Designing a minibinder against an Escherichia SMI1/KNR4 family protein

The starting design was a 72-residue helical minibinder that laid its second and third helices against the target, an SMI1/KNR4 family protein from Escherichia. Every structure here was a computer model, and every effect on binding was predicted from such models rather than measured.

The target sequence: MSKFPIVKLHEKFTLVSWEPVLDYSGLGQLIKNYFHIAIHDEYLTFVTLMADVELKVMDSSWHIRIWGAAGCSEMNAAYHIQDYIPDALAIGDNEGGKVIFYAEGKEGFGLYLVGFDNVDLDDAVYIAPSLNALLIEGIGAEIFLAA

The starting binder sequence: MKSIEEIEKEIEEVLDKYRDVLKKIVDGMSREEFVELLVKLADAHDESTNEVFKLFVAGLIIELVELWGEKQ

Structure prediction before any mutation:
């Protein structure tokens, strides 16, 4: 069984589950469909190594899930993310009705959180400047506790 | 006959041996050229029925992305 590749996961997170990448159709499709959005390099790295990753936040019952490439394409299409925020890319969720996405928001470019039922950048909450800032440095982890 | 794990390790060793050449290639690429290469490698991986070829392409994708990340 493959080892979980994030060796420096911040102590605020506990790994619940993860999936290895078994094929690359998801990566190819993600790039083909969302190339124009300039997929963030840290997320590109993530999806070459891992599919879905689920983490527990700060010993709470709150979870976050970061989607693999196939899930990313499916969820962005299913929830019409780009119809509401054209340059955003959704990359995960809180397993409680909120979507995690990269966008240029009020705090600049970074990760934001908003409800799937109201995908609107004006209502989005800033999480962190990047995926590594969140997962390795722990920046913005507390945002998920208020969700 | 070698196990999957032995083949994967040998592939990693080969890719490590040529790491400097791969780095020079990646360093010379624009982002658009790089992601186009990834799409082609992903397609090649998934279209193949040759397990050793698939393992090699997967290893190559991982190493190229690592090298790309070092460029930044």
């Amino acid at each position: 069984m493959s080892k979980f590749p994030i060796v420096k996961l911040h102590e605020k997170f506990t790994l619940v589950s993860w999936e290895p990448v078994l094929d690359y159709s998801g990566l190819g499709q993600l790039i083909k469909n969302y190339f124009h959005i300039a997929i963030h390099d840290e997320y590109l790295t993530f999806v070459t190594l891992m599919a879905d990753v689920e983490l527990k936040v700060m010993d709470s019952s709150w979870h976050i899930r970061i989607w693999g490439a196939a899930g990313c394409s499916e969820m962005n299409a299913a929830y019409h993310i780009q119809d509401y925020i054209p340059d955003a890319l959704a990359i995960g969720d809180n397993e409680g009705g909120k979507v995690i996405f990269y966008a240029e928001g009020k705090e600049g470019f970074g990760l934001y959180l908003v409800g799937f039922d109201n995908v609107d950048l004006d209502d989005a909450v800033y999480i962190a400047p990047s995926l590594n800032a969140l997962l390795i440095e722990g920046i913005g982890a507390e945002i998920f506790l208020a969700a | 006959m070698k196990s999957i794990e032995e083949i994967e390790k040998e592939i990693e060793e080969v890719l490590d041996k040529y790491r400097d050449v791969l780095k020079k290639i990646v360093d010379g690429m624009s982002r658009e050229e790089f992601v186009e290469l990834l799409v082609k490698l992903a397609d090649a991986h998934d279209e193949s029925t040759n397990e050793v070829f698939k393992l090699f392409v997967a290893g190559l994708i991982i190493e190229l992305v690592e090298l790309w990340g070092e460029k930044q």

On the binder's second helix, Val35, Leu38 and Val39 covered a hydrophobic patch formed by target Ile31, Phe35 and Leu44. On either side, binder Arg31 and Asp43 made salt bridges with target Asp41 and Lys32, respectively. Residues from both helices, including Ala42, His45, Ala58 and Ile61, surrounded the target's Tyr24.

The first design changed binder Val39 to Lys and was predicted to bind more weakly. Valine had rested against target Ile31 and Lys32. Lysine may have brought an unwelcome positive charge close to Lys32, but the complex could not be modelled reliably enough to tell.

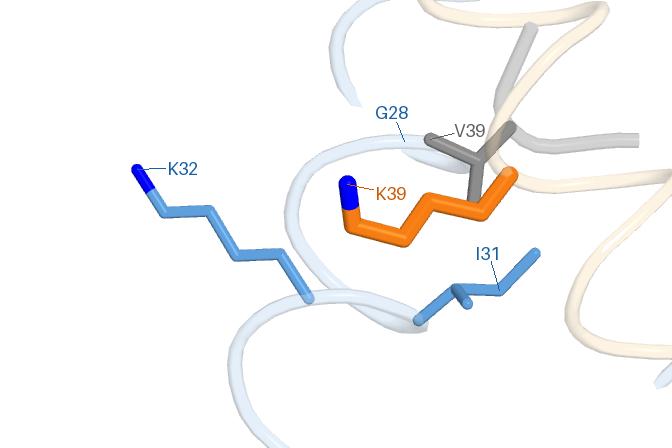
Val39 to Lys beside target Gly28, Ile31 and Lys32, with the old side chain gray, the new one orange and target residues blue. Here and below, any dashes link polar atoms that lie close in one sampled model; the description keeps to bonds found in a majority of the models.

Changing Asp43 to Met, a turn along the same binder helix, was disfavored by the calculation. Methionine could not preserve the salt bridge to target Lys32, a plausible cost, although this design's placement was also too uncertain to interpret.

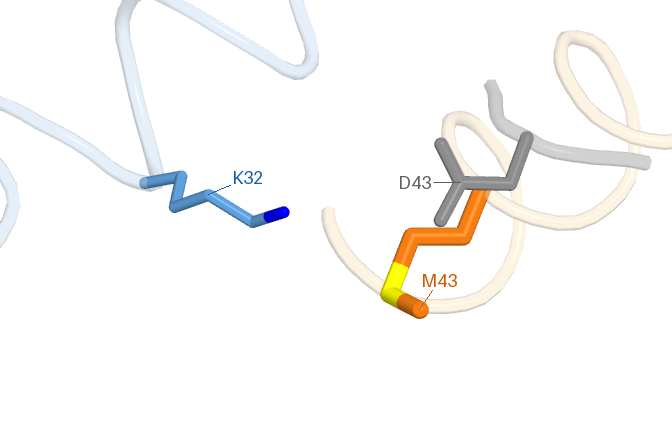
Asp43 to Met, with target Lys32.

On the binder's third helix, Ile61 to Met left predicted affinity about the same. Isoleucine had touched target Tyr24 and Thr48, whereas methionine kept only Tyr24, suggesting that the threonine contact was dispensable. The starting sequence remained the best design so far.

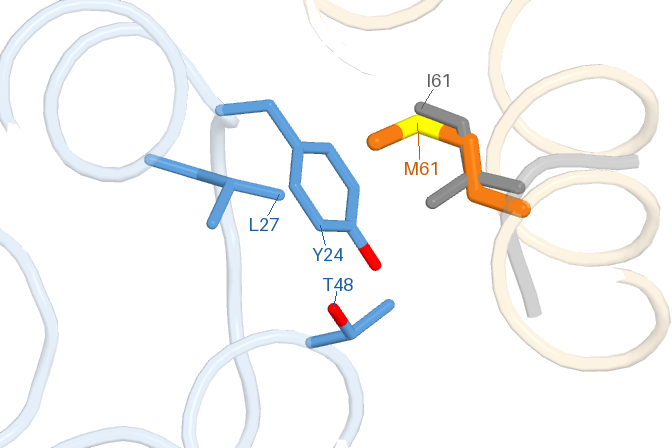
Ile61 to Met, with target Tyr24, Leu27 and Thr48.

Next, binder Val35 to Leu gave a large predicted gain. Both side chains lay against target Ile31 and Phe35, so the longer leucine probably filled the same patch more snugly. Nearby, binder Arg31 moved its hydrogen bonding from the backbone of target Ile39 to that of Phe35 and Ile37, while binder Asp43 lost its salt bridge. Leu35 was carried forward.

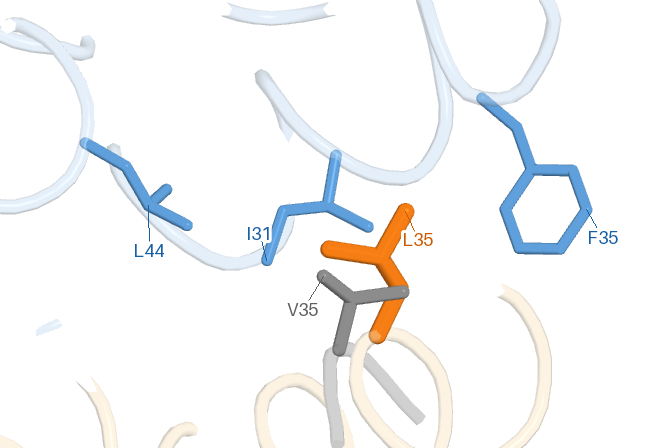
Val35 to Leu, with target Ile31, Phe35 and Leu44.

With His45 to Gln added on the second helix, the binder was predicted to bind more tightly. Histidine had simply leaned on target Tyr24. Glutamine kept that contact and hydrogen-bonded to the backbone of target Leu22 and Tyr24, its flexible amide apparently well suited to this loop. Binder Arg31 again engaged target Ile39 and Asp41, and the Asp43 salt bridge returned. Gln45 joined Leu35 in the best design so far.

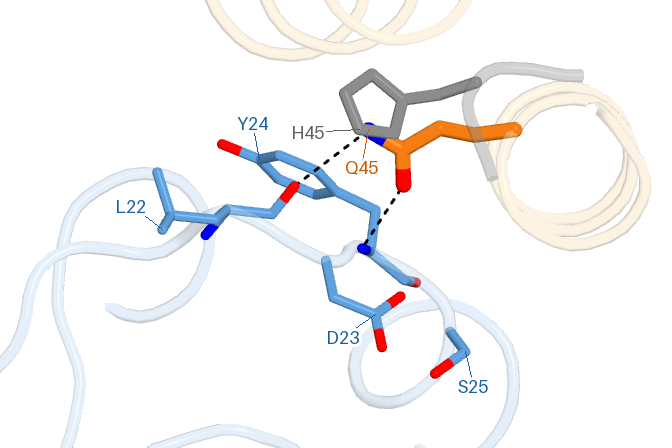
His45 to Gln, with target Leu22, Asp23, Tyr24 and Ser25.

Replacing binder Leu35 with Lys was computed to be unfavorable. Lysine still reached target Ile31 and Phe35 and added a hydrogen bond to the Phe35 backbone, while binder Arg31 lost its bond to target Ile39. The new bond probably could not repay the cost of putting a charge on a hydrophobic patch.

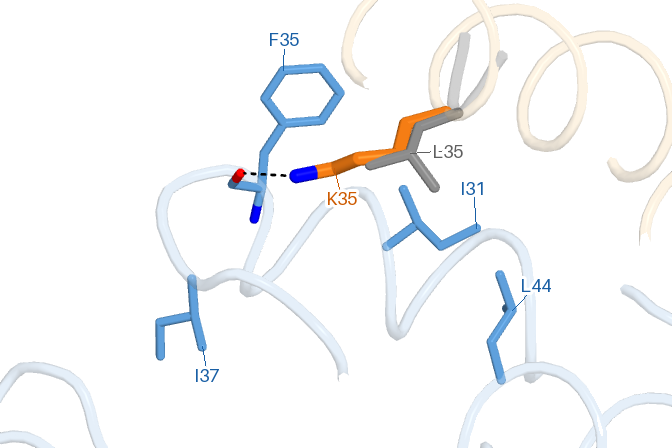
Leu35 to Lys, with target Ile31, Phe35, Ile37 and Leu44.

Binder Ala42 to Gln produced a large predicted loss. Alanine had touched only target Tyr24, and glutamine extended to Ser25 and Gly28 as well. However, binder Gln45 lost both its hydrogen bond to target Leu22 and its packing against Tyr24. A bigger side chain seemingly crowded a spot where the helix needed to lie close.

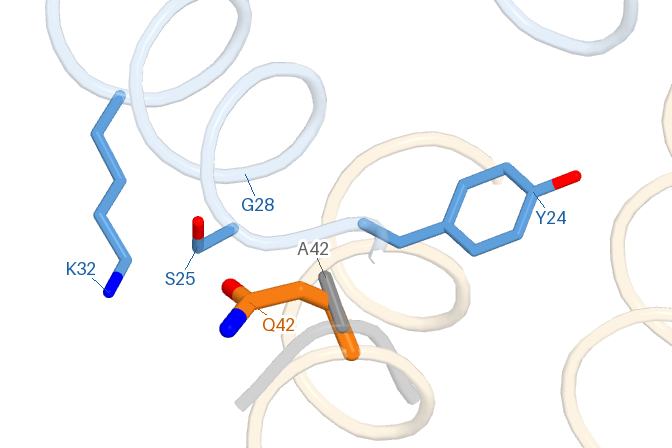
Ala42 to Gln, with target Tyr24, Ser25, Gly28 and Lys32.

Changing binder Asp46 to Met lowered predicted affinity. Aspartate had sat near target Asp23, a like charge, and methionine removed that pairing while still touching target Ser25. Yet binder Gln45 again lost its bond to target Leu22, which may have outweighed any relief from repulsion.

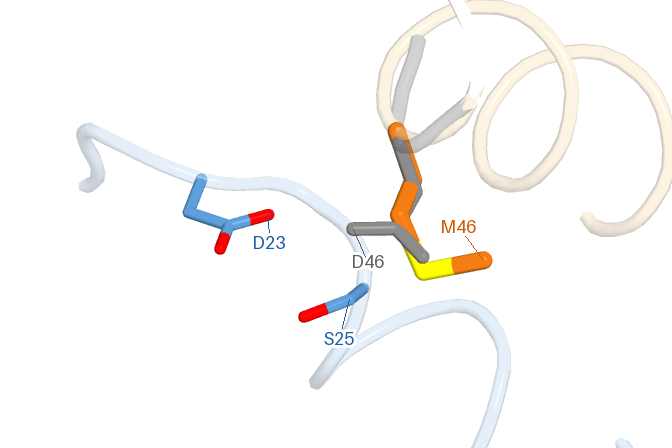
Asp46 to Met, with target Asp23 and Ser25.

The next design combined four binder replacements, Val21 to Lys, Lys24 to Glu, Arg31 to Lys and Gly59 to Leu, and was favored by the calculation. Only position 31 was in steady contact with the target. There lysine kept arginine's hydrogen bond to the Ile39 backbone and salt bridge to Asp41, and also lay against target Ala38. Elsewhere, binder Ile62 gained contact with target Thr48. No replacement was tested alone, so none could take the credit, and all four were carried forward.

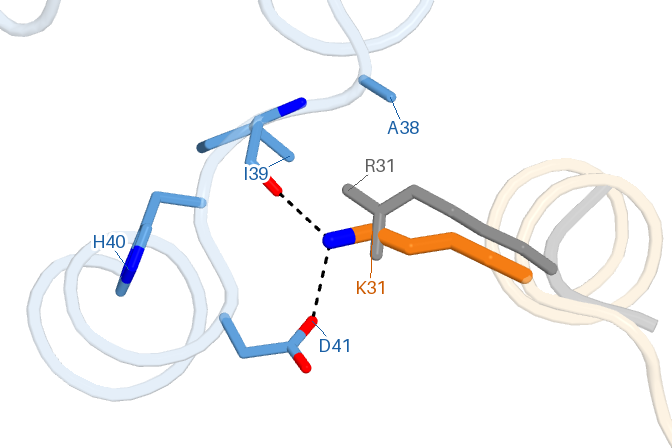
Arg31 to Lys, with target Ala38, Ile39, His40 and Asp41.

On that background, binder Leu35 to Arg was predicted to bind far more weakly. Arginine kept target Ile31 but left Phe35, bonding instead to the Ile39 backbone and Asp41, the very partners that binder Lys31 now lost. It appeared to sacrifice hydrophobic packing merely to displace a neighbor.

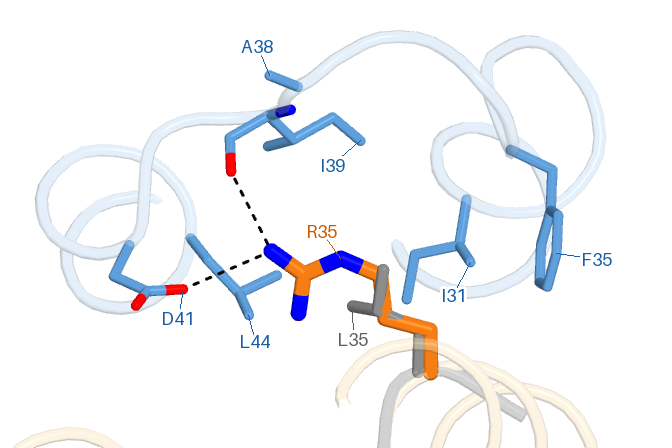
Leu35 to Arg, with target Ile31, Phe35, Ile39 and Asp41.

Together, Lys31 to His, Leu35 to Met, Glu36 to Asn and Leu38 to Gln on the binder's second helix were strongly disfavored by the calculation. Methionine retained target Ile31 and Phe35 and added Leu44, but histidine lacked lysine's hydrogen bond and salt bridge. Asn36 only grazed target Phe35, and Gln38 scarcely reached Ile31, where leucine had covered both Ile31 and Leu44. Any of these losses could have contributed.

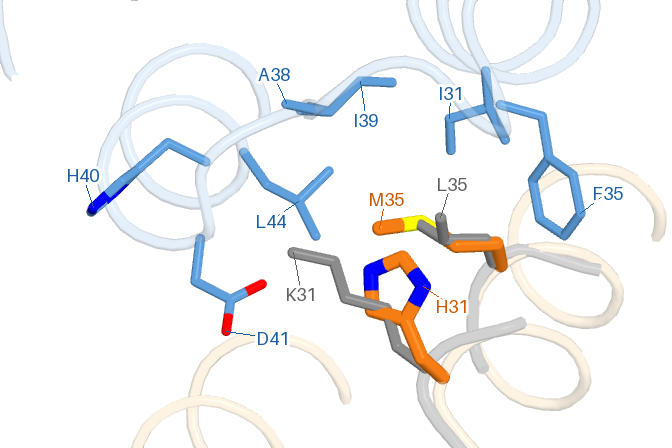
Leu35 to Met and Lys31 to His, with target Ile31, Phe35, Asp41 and Leu44.

Binder Ile61 to Tyr brought a predicted loss. The ring kept target Tyr24 and reached Leu27, but binder Gln45 no longer packed against Tyr24, nor binder Ile62 against Thr48. Since methionine had been tolerated here earlier, the bulkier, more rigid ring may have unsettled its neighbors.

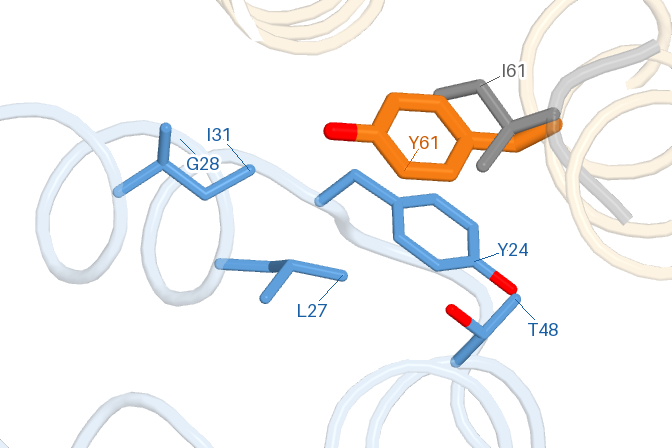
Ile61 to Tyr, with target Tyr24, Leu27 and Thr48.

With binder Leu35 to Ile, predicted affinity was lower. Isoleucine met the same target residues, Ile31 and Phe35, but binder Glu36 lost touch with target Phe35, and binder Val65 with target Leu44. Like the original valine, isoleucine branches close to the backbone, so shape seemed to matter as well as hydrophobicity.

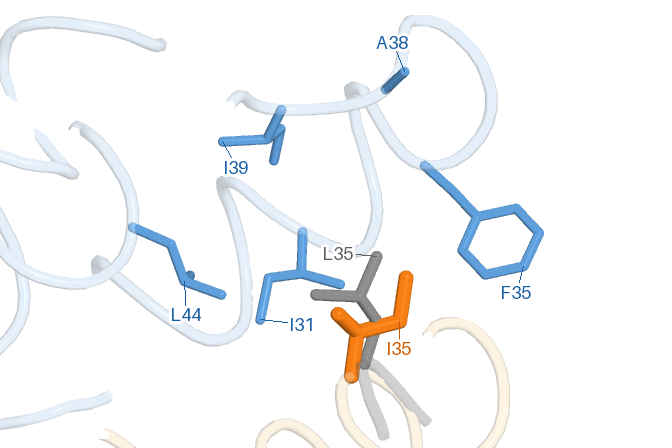
Leu35 to Ile, with target Ile31, Phe35 and Leu44.

Another design changed binder Glu32 to Leu, Phe34 to Ile, Leu35 to Tyr and Asp46 to Gly, and was computed to be unfavorable. Tyrosine stayed on target Ile31 and Phe35, but binder positions 32 and 36 lost their contacts with Phe35, and position 34 its faint one with Leu44. Gly46 hardly met target Ser25, and binder Lys31 lost both polar interactions. The effects of the four replacements could not be separated.

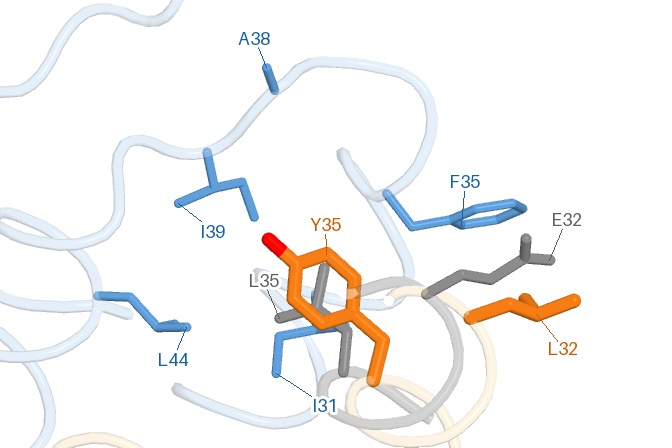
Leu35 to Tyr and Glu32 to Leu, with target Ile31, Phe35 and Ile39.

Binder Lys40 to Ala made no appreciable difference to predicted binding. Although this position lay on the second helix, neither side chain had a lasting contact with the target.

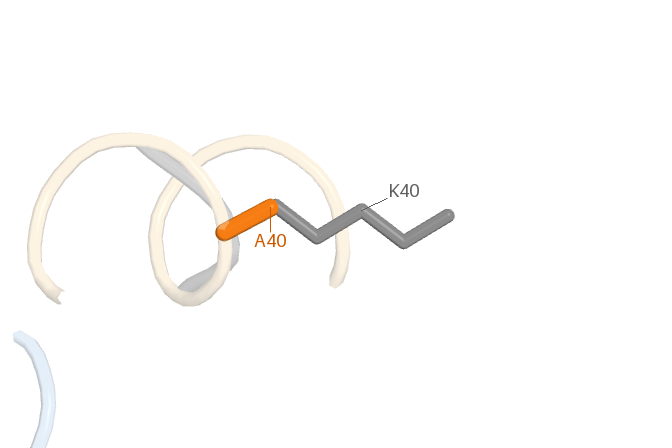
Lys40 to Ala, with no target residue near enough to draw.

On the binder's first helix, Gly28 to Ala was computed to be about neutral. Neither residue engaged the target, and this replacement, like the previous one, was not kept.

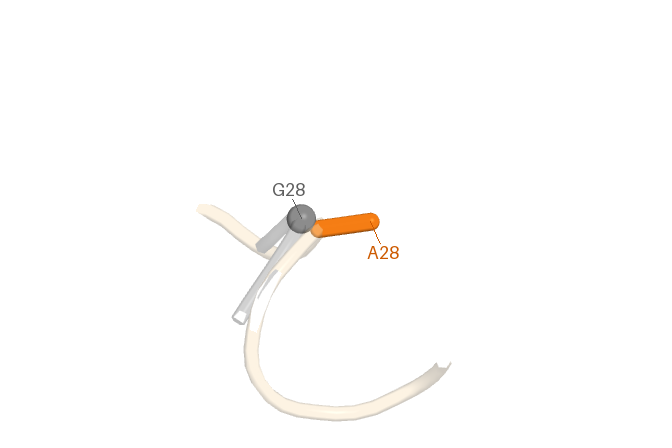
Gly28 to Ala, with no target residue within drawing range.

The best design overall therefore carried Val35 to Leu and His45 to Gln, plus the group of Val21 to Lys, Lys24 to Glu, Arg31 to Lys and Gly59 to Leu. Its interface was modelled with confidence, and it was predicted to bind far more tightly than the starting design.

The final binder sequence: MKSIEEIEKEIEEVLDKYRDKLKEIVDGMSKEEFLELLVKLADAQDESTNEVFKLFVALLIIELVELWGEKQ

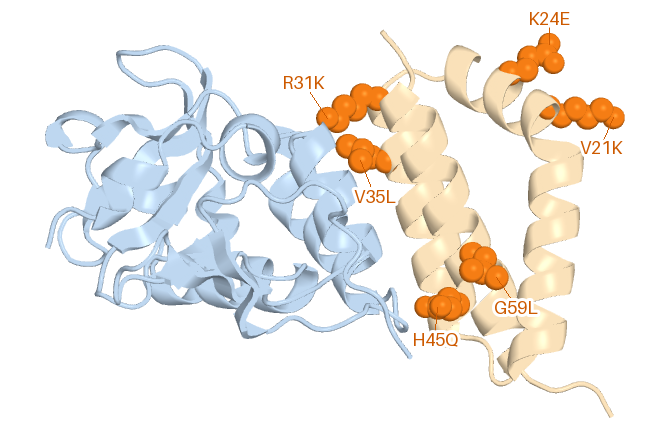
The final complex, with the target pale blue, the binder pale orange and side chains that differ from the start as orange spheres.

Taken together, the predictions favored a hydrophobic center with polar anchors on both sides. Leucine was preferred at binder position 35, against target Ile31 and Phe35, with binder Leu38 and Val39 completing the center and Ile61, Ile62 and Val65 adding packing from the third helix. On one side, the favored designs had a positive residue at position 31 to meet target Asp41 and the Ile39 backbone. On the other, they had a small alanine at 42 against target Tyr24, aspartate at 43 opposite target Lys32, and glutamine at 45 bonding to the target loop's backbone, with aspartate retained at 46.

The predictions argued against positive charge at binder positions 35 and 39, branching near the backbone at 35, a long side chain at 42 and tyrosine at 61. New contacts tended to be disfavored when they cost neighboring residues theirs.